Client: The target is the Actinomycetes UPF0102 protein BSZ40_04385: MDTPAERGRRGEDIAVQMLTDRGLHVLARNWRAGRRGELDIVAHDPAARALVFVEVKTRTSDAYGSPASAVTPPKYRRLRQLAAAWLECHPQQAPHVRIDVVEVRLRAGNVPLVTHLQGV

The starting nanobody is: QLQLVESGGGLVQAGGSLRLSCTASGRTSVMGWFRQGPGKEREFVALILVVVDSTYYADSVKGRFTISRDNAKNTLYLQMNSLKSEDTAVYYCAASTYISVNVFNFGYWGKGTRVTVSS

The predicted pose of the binder on its target:
Amino acid sequence: MDTPAERGRRGEDIAVQMLTDRGLHVLARNWRAGRRGELDIVAHDPAARALVFVEVKTRTSDAYGSPASAVTPPKYRRLRQLAAAWLECHPQQAPHVRIDVVEVRLRAGNVPLVTHLQGV
Amino acid sequence: QLQLVESGGGLVQAGGSLRLSCTASGRTSVMGWFRQGPGKEREFVALILVVVDSTYYADSVKGRFTISRDNAKNTLYLQMNSLKSEDTAVYYCAASTYISVNVFNFGYWGKGTRVTVSS
Repeated sequence: MDTPAERGRRGEDIAVQMLTDRGLHVLARNWRAGRRGELDIVAHDPAARALVFVEVKTRTSDAYGSPASAVTPPKYRRLRQLAAAWLECHPQQAPHVRIDVVEVRLRAGNVPLVTHLQGV
Repeated sequence: QLQLVESGGGLVQAGGSLRLSCTASGRTSVMGWFRQGPGKEREFVALILVVVDSTYYADSVKGRFTISRDNAKNTLYLQMNSLKSEDTAVYYCAASTYISVNVFNFGYWGKGTRVTVSS
């Protein structure tokens, strides 16, 4: 069984692959706003004309029942703060801003399951 | 229309090694290996994410099998070491393209190559 860090990296790699296949352009991974925290993925969605901040949630099927897909209100507020920090450092490149969640469920004997929740 | 052609199967003694190959006729997003043993359902073995160049293995083969890809030859490999009788199966190459809605919805399959591990 992988360590939590290894699982997180696998989930993030899967998310990047899926977002790229859907036409998004990844601008940054694991972008740190000093001591305020970290954004998992920042991407541009040209079809939606949006800058997208993507939270990746990685789980194992042997550790969970039904996976939770929504972020908690404190986590959502945190993501908004980090998105604002990104925008302070990078002039906005798109007219819209969006927060997405990619949930990755790693399975010991099967391919991963991936869910993309747009605009949470 | 993506075509996948496997090769490299055969008879090998337990503890031995074998390398499978799969040549793809076009671009892929995810490539992988699956297998079906006698009287069993098809099961996942390994996959590689082509863009990020990252690998994922079933627990039963982790540490013994290595998936890799040669971009110039558009060829996927499965190096199988420390083979056991339980590894006896028809091995299938599978792929998903970058236009797929779900990167793990493997819509393209080879015809398979047989691996027999004798004890």

How does it sit?

Consultant: It spans a target helix carrying D13, I14, Q17 and D21, and a strand carrying V111, P112 and V114. Numbering runs sequentially along each chain, without an antibody scheme. All structures and binding changes here are computed, not measured in a lab.

Client: Binder V52 rests against target D13 and V16. Evaluate V52T: better binder, worse, or equivalent?

Consultant: Far worse, as predicted, with no reliable pose. Threonine is about valine's size, so its polar hydroxyl is the likely problem.

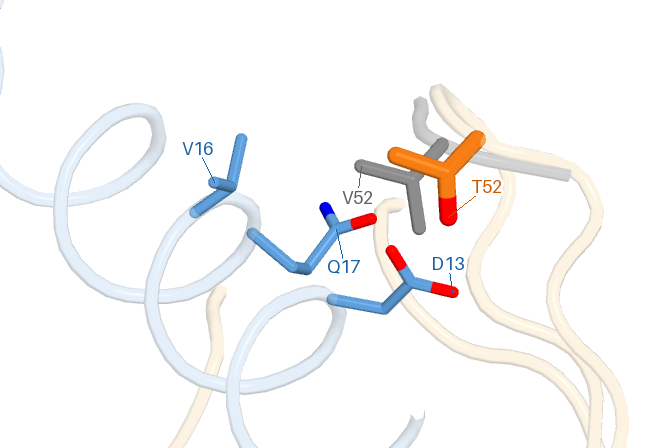
V52T laid onto the earlier pose, with the old side chain gray, the new one orange, and target D13, V16 and Q17 blue. Throughout, dashed lines are the polar contacts of just the one model drawn; the discussion ignores those that don't recur across predictions.

Client: Binder Y98 packs against target D21. Does Y98G send binding up, down, or leave it flat?

Consultant: Up, in the prediction, making this the running best. Glycine only grazes D21, and binder Y56 leaves target R10. Less bulk or more backbone freedom may help the loop settle.

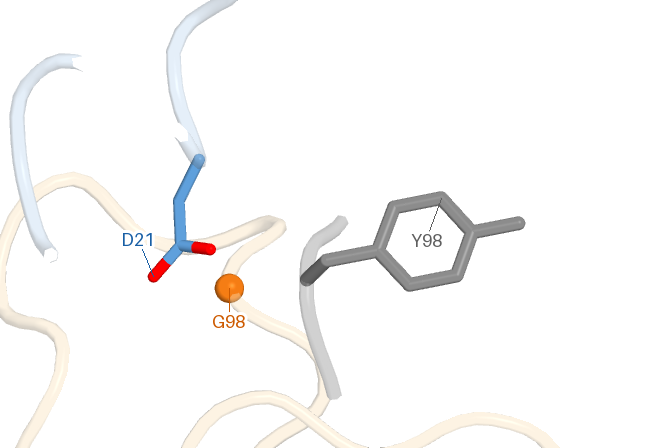
Y98G beside target D21.

Client: Binder S29 hydrogen-bonds to target Q17 and D21, V51 touches target Q17 and T20, and Y56 meets target L106, R107 and P112. Is the S29A, V51H, Y56W variant stronger?

Consultant: No, it is predicted to be far weaker. H51 gains a bond to D21 and W56 reaches target R10 and I14, but the hydroxyl bonds of S29 and Y56 vanish. Those losses may matter, though no edit is isolated.

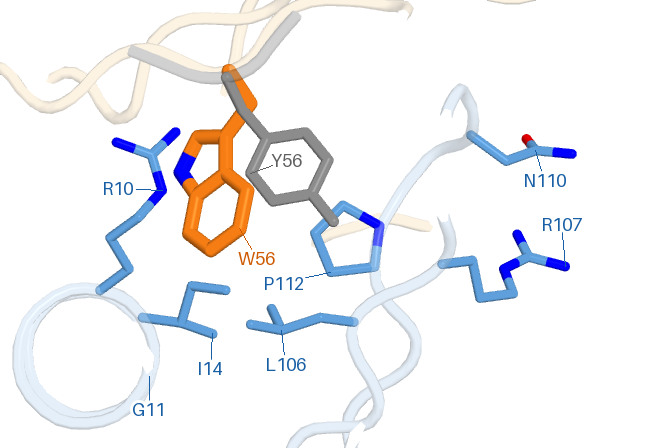
Y56W among target R10, I14, L106 and P112.

Client: Binder I99 has no lasting target contact. True or false: I99L costs some binding.

Consultant: False; predicted binding is retained. Leucine makes no steady contact either, which probably explains it. The running best keeps I99.

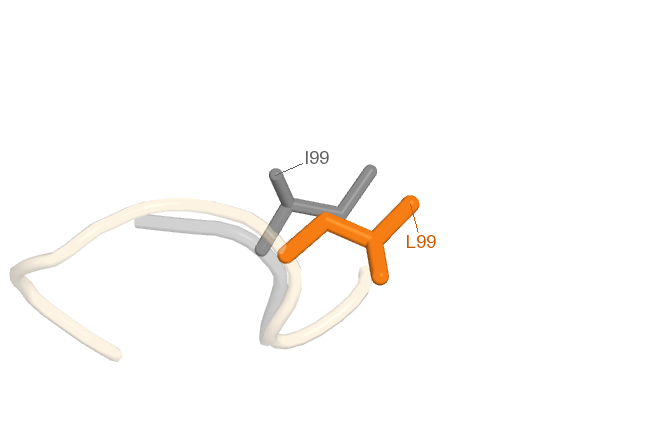
I99L, with no target residue near enough to draw.

Client: Binder L49 lies on target D13, I14 and Q17, while the V50 and V51 backbones bond to Q17. How do you rate L49Y, V50H and V51T together?

Consultant: Predicted binding is far worse, with no settled placement. Larger or more polar groups may disrupt the fit along the helix.

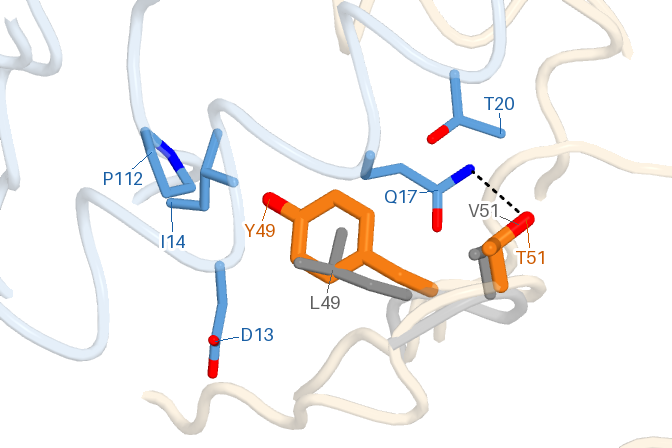
L49Y and V51T near target D13, I14, Q17 and T20.

Client: Binder S29 bonds to target Q17 and D21, L47 touches target V111, and F104 nestles among target I14, V111, P112 and V114. Up, down, or flat for S29W, L47V and F104V?

Consultant: Sharply down, computationally, and the pose is uncertain. Shrinking F104 could leave that hydrophobic patch unfilled, though the other edits may contribute.

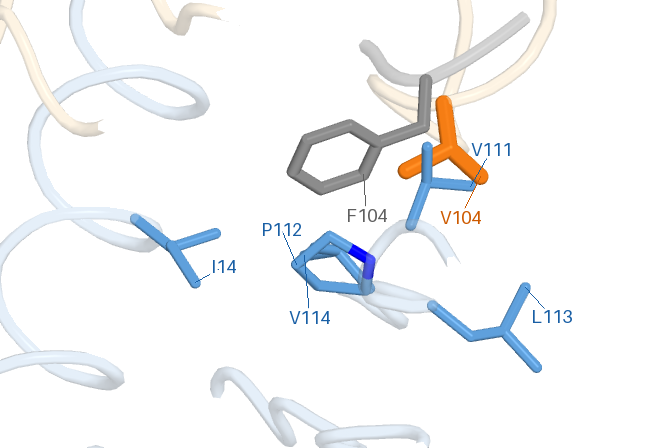
F104V with target I14, V111, P112 and V114.

Client: Binder L49 and V50 meet the target helix, and F104 the hydrophobic patch. Do L49I, V50Y and F104Y strengthen binding?

Consultant: No, expected binding is much weaker, and no convincing complex forms. Both contact areas may be disturbed at once.

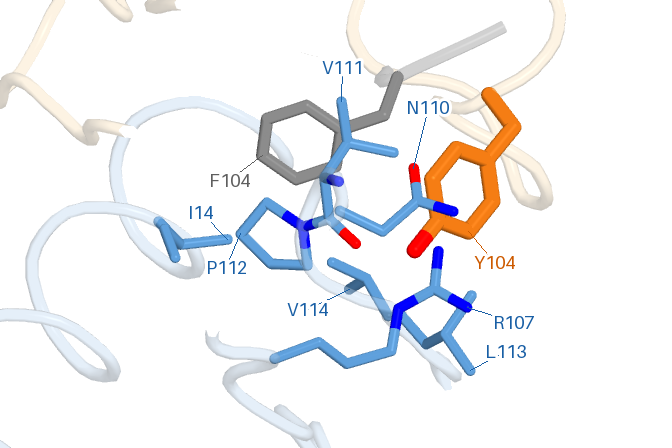
F104Y laid onto the earlier pose, near target I14, V111, P112 and V114.

Client: Binder L47 touches target V111, F106 grazes it, and Y56 meets target L106, R107 and P112. True or false: L47I, Y56D and F106W cost binding.

Consultant: True, much predicted binding is lost. With no dependable pose, disrupted packing around the strand is only a guess.

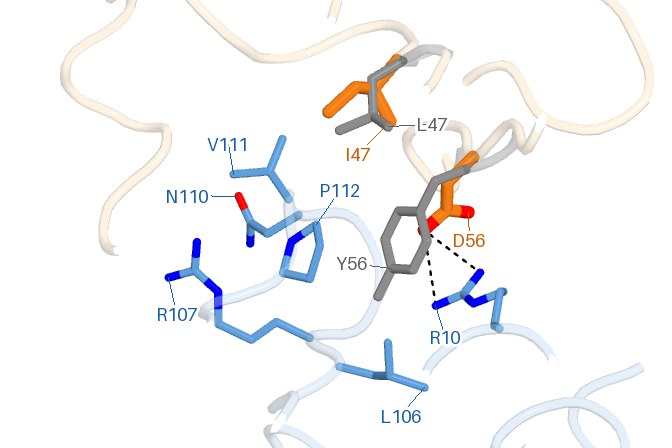
Y56D and L47I near target R10, R107, V111 and P112.

Client: Binder V52 touches target D13 and V16, and its backbone bonds to Q17. Is V52M better, worse, or equivalent?

Consultant: Worse, as modelled. Methionine adds packing against Q17, but binder V50 loses its bond there and V51 leaves target T20. The longer chain seems to displace its neighbors.

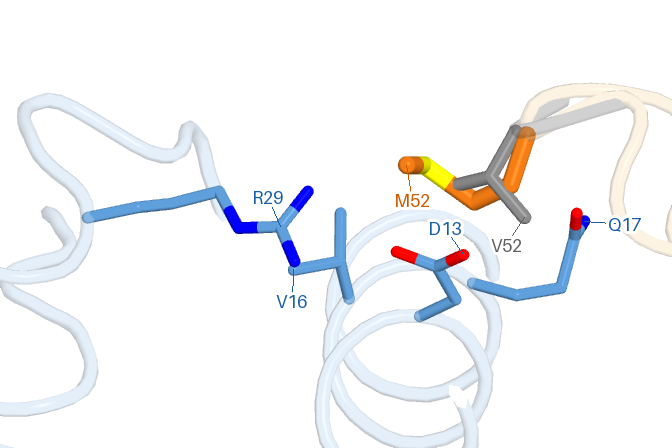
V52M with target D13, V16 and Q17.

Client: Binder G98 just brushes target D21. Which way does G98K move binding?

Consultant: Down, by prediction. Lysine packs against D21 without a salt bridge, and binder I99 moves onto the helix while V103 leaves target M18. That rearrangement may be unfavorable.

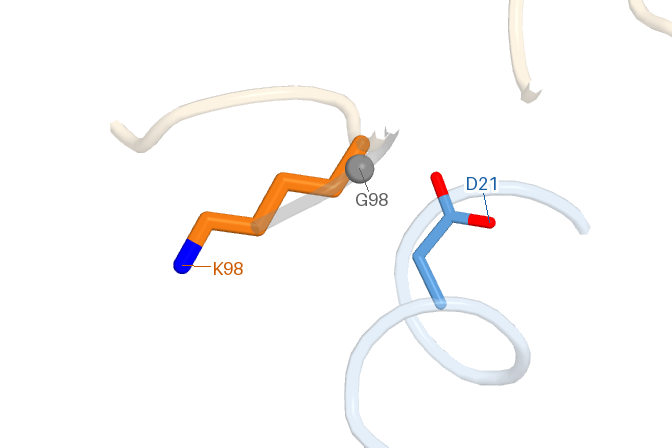
G98K beside target D21.

Client: Binder L49 lies on the helix, S54 hydrogen-bonds to target D13, and V101 skims target M18 and R22. Is the L49F, S54R, V101W variant stronger?

Consultant: No, it is computed to be far weaker, with no clear docking. All three side chains grow, so crowding is plausible.

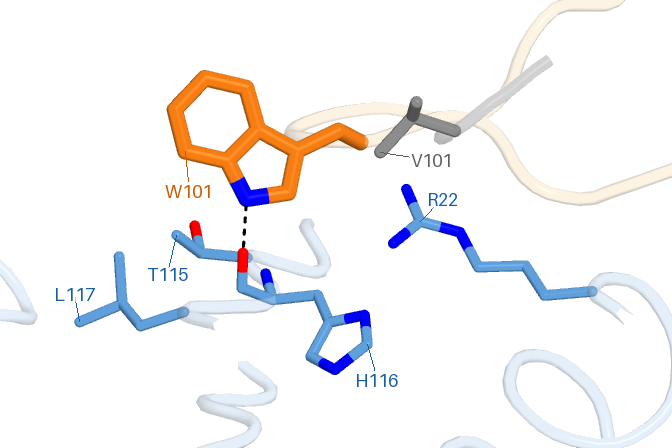
V101W near target R22, T115 and H116.

Client: Binder V51 sits against target Q17 and T20. True or false: V51L costs binding.

Consultant: False; it gains predicted binding and becomes the running best. Leucine keeps the same partners and the backbone bond to Q17. It may fit more snugly, but the contacts alone don't explain the gain.

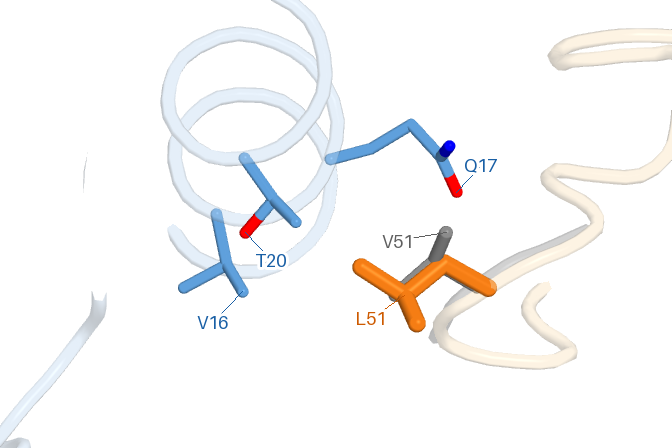
V51L with target V16, Q17 and T20.

Client: Binder F104 contacts target I14, V111, P112 and V114. Evaluate F104Y alone.

Consultant: A far worse binder, in the prediction. Tyrosine keeps V111 and P112 but loses I14 and V114, and binder D59 loses its backbone bond to target A108. The greasy patch probably accommodates a hydroxyl poorly.

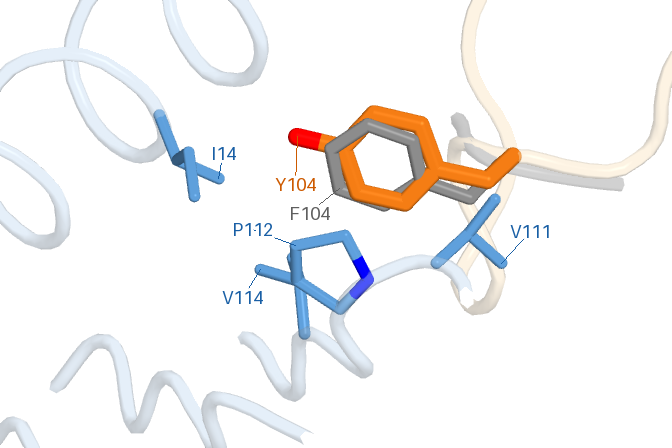
F104Y among target I14, V111, P112 and V114.

Client: Binder Y56 touches target L106, V111 and P112 and bonds to the R107 backbone. Up, down, or flat for Y56E?

Consultant: Flat, as computed, so Y56 stays. Glutamate keeps P112 and forms a salt bridge with target R10, perhaps offsetting the lost contacts.

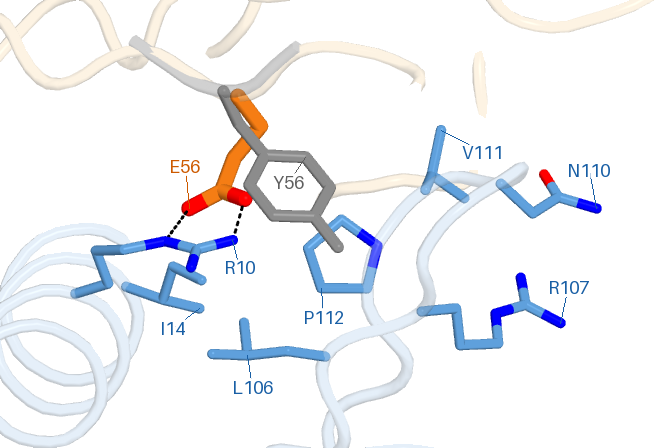
Y56E near target R10, R107 and P112.

Client: Binder V52 leans on target D13 and V16. Is V52A stronger?

Consultant: No, it is expected to bind about as well, and V52 stays. Alanine touches only D13, and binder L49 leaves target Q17. Position 52 apparently tolerates shrinking better than added length or polarity.

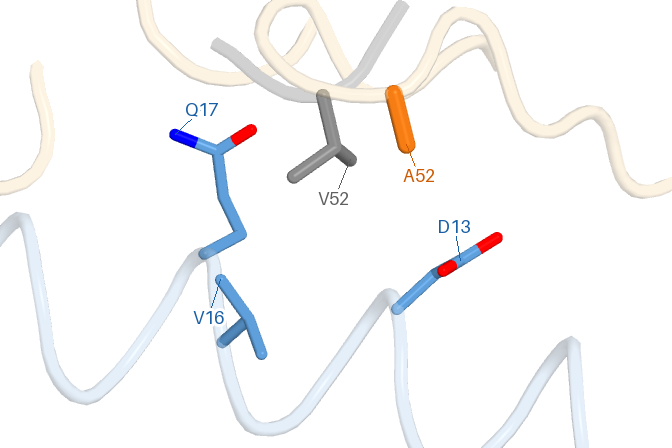
V52A with target D13, V16 and Q17.

Client: Binder L49 meets the helix, while Y56 and F104 share target V111 and P112. True or false: L49I, Y56L and F104S cost binding.

Consultant: True, the predicted loss is large, and no trustworthy pose emerges. Serine facing the hydrophobic patch is a likely culprit, though this round cannot separate the edits.

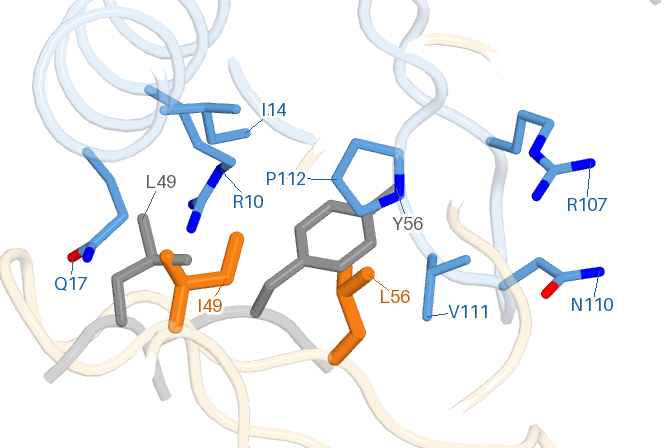
Y56L and L49I near target R10, I14, Q17 and P112.

Client: Binder G98 hardly reaches target D21. Is restoring tyrosine with G98Y better, worse, or equivalent?

Consultant: Worse, as modelled. Tyrosine regains D21 and, as with lysine, binder I99 meets the helix while V103 leaves target M18. Bulk here appears to shift the loop unhelpfully.

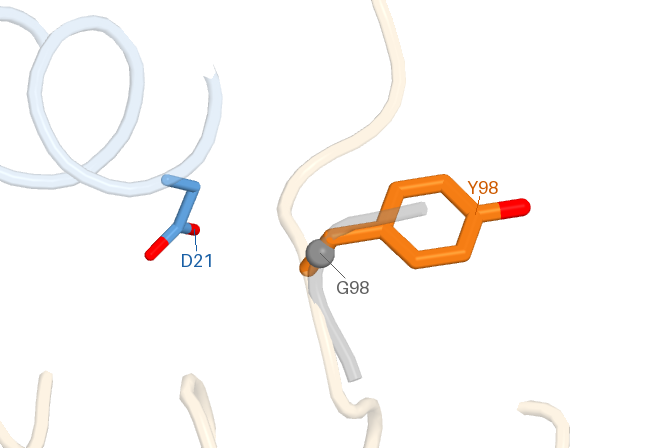
G98Y beside target D21.

Client: Binder L47 touches target V111, while I99 and S100 lack steady partners. Up, down, or flat for L47D, I99L and S100R?

Consultant: Up, by prediction, and all three enter the running best. D47 forms a salt bridge with target R10, while L99 and R100 only graze target R22. Binder Y56 trades target L106 and R107 for D2. The bridge is a plausible cause, since I99L alone changed little, but no variant isolates it.

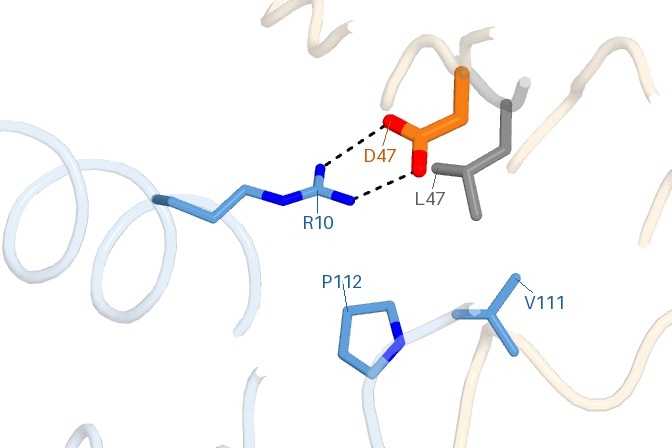
L47D with target R10, V111 and P112.

Client: Binder V52 touches target D13, V16 and Q17, S54 bonds to D13, and Y56 meets target D2 and R10. Is the V52N, S54R, Y56W variant stronger?

Consultant: No, predicted binding is far weaker, with no credible placement. Polarity at 52 and crowding at 54 could both spoil the fit around D13.

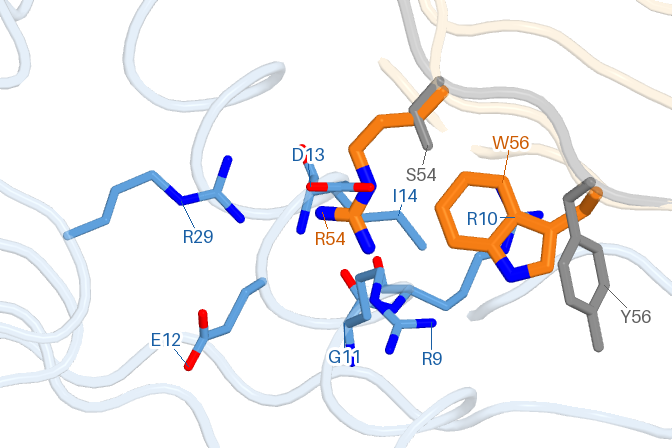
Y56W and S54R laid onto the earlier pose, near target R10, D13 and I14.

Client: Which design is best overall?

Consultant: The one carrying L47D, V51L, Y98G, I99L and S100R. It is predicted to bind far better than the start, with a confidently modelled interface.

Its sequence is: QLQLVESGGGLVQAGGSLRLSCTASGRTSVMGWFRQGPGKEREFVADILVLVDSTYYADSVKGRFTISRDNAKNTLYLQMNSLKSEDTAVYYCAASTGLRVNVFNFGYWGKGTRVTVSS

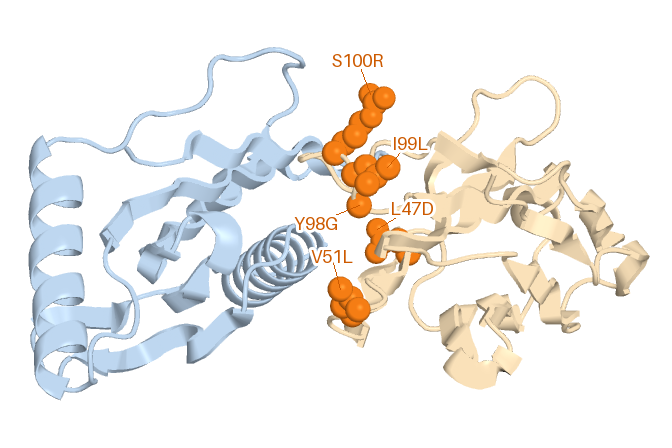
The final complex, with the target pale blue, the binder pale orange, and side chains that differ from the start as orange spheres.

Client: What does this target want from a binder?

Consultant: The predictions favor phenylalanine at binder 104, against target I14, V111, P112 and V114. Along the helix, they favor leucine at binder 51 and a small nonpolar residue at 52, with glycine at 98 near target D21. An acidic side chain can pair with target R10, as binder D47 does. Binder L49 supplies packing, and S29 and S54 hydrogen bonds, although none is edited alone.

They disfavor a hydroxyl at binder 52 or 104, methionine at 52, and long or bulky side chains at 98. Changing several established contacts together also fares poorly in the predictions, and a new contact can come at the expense of its neighbors.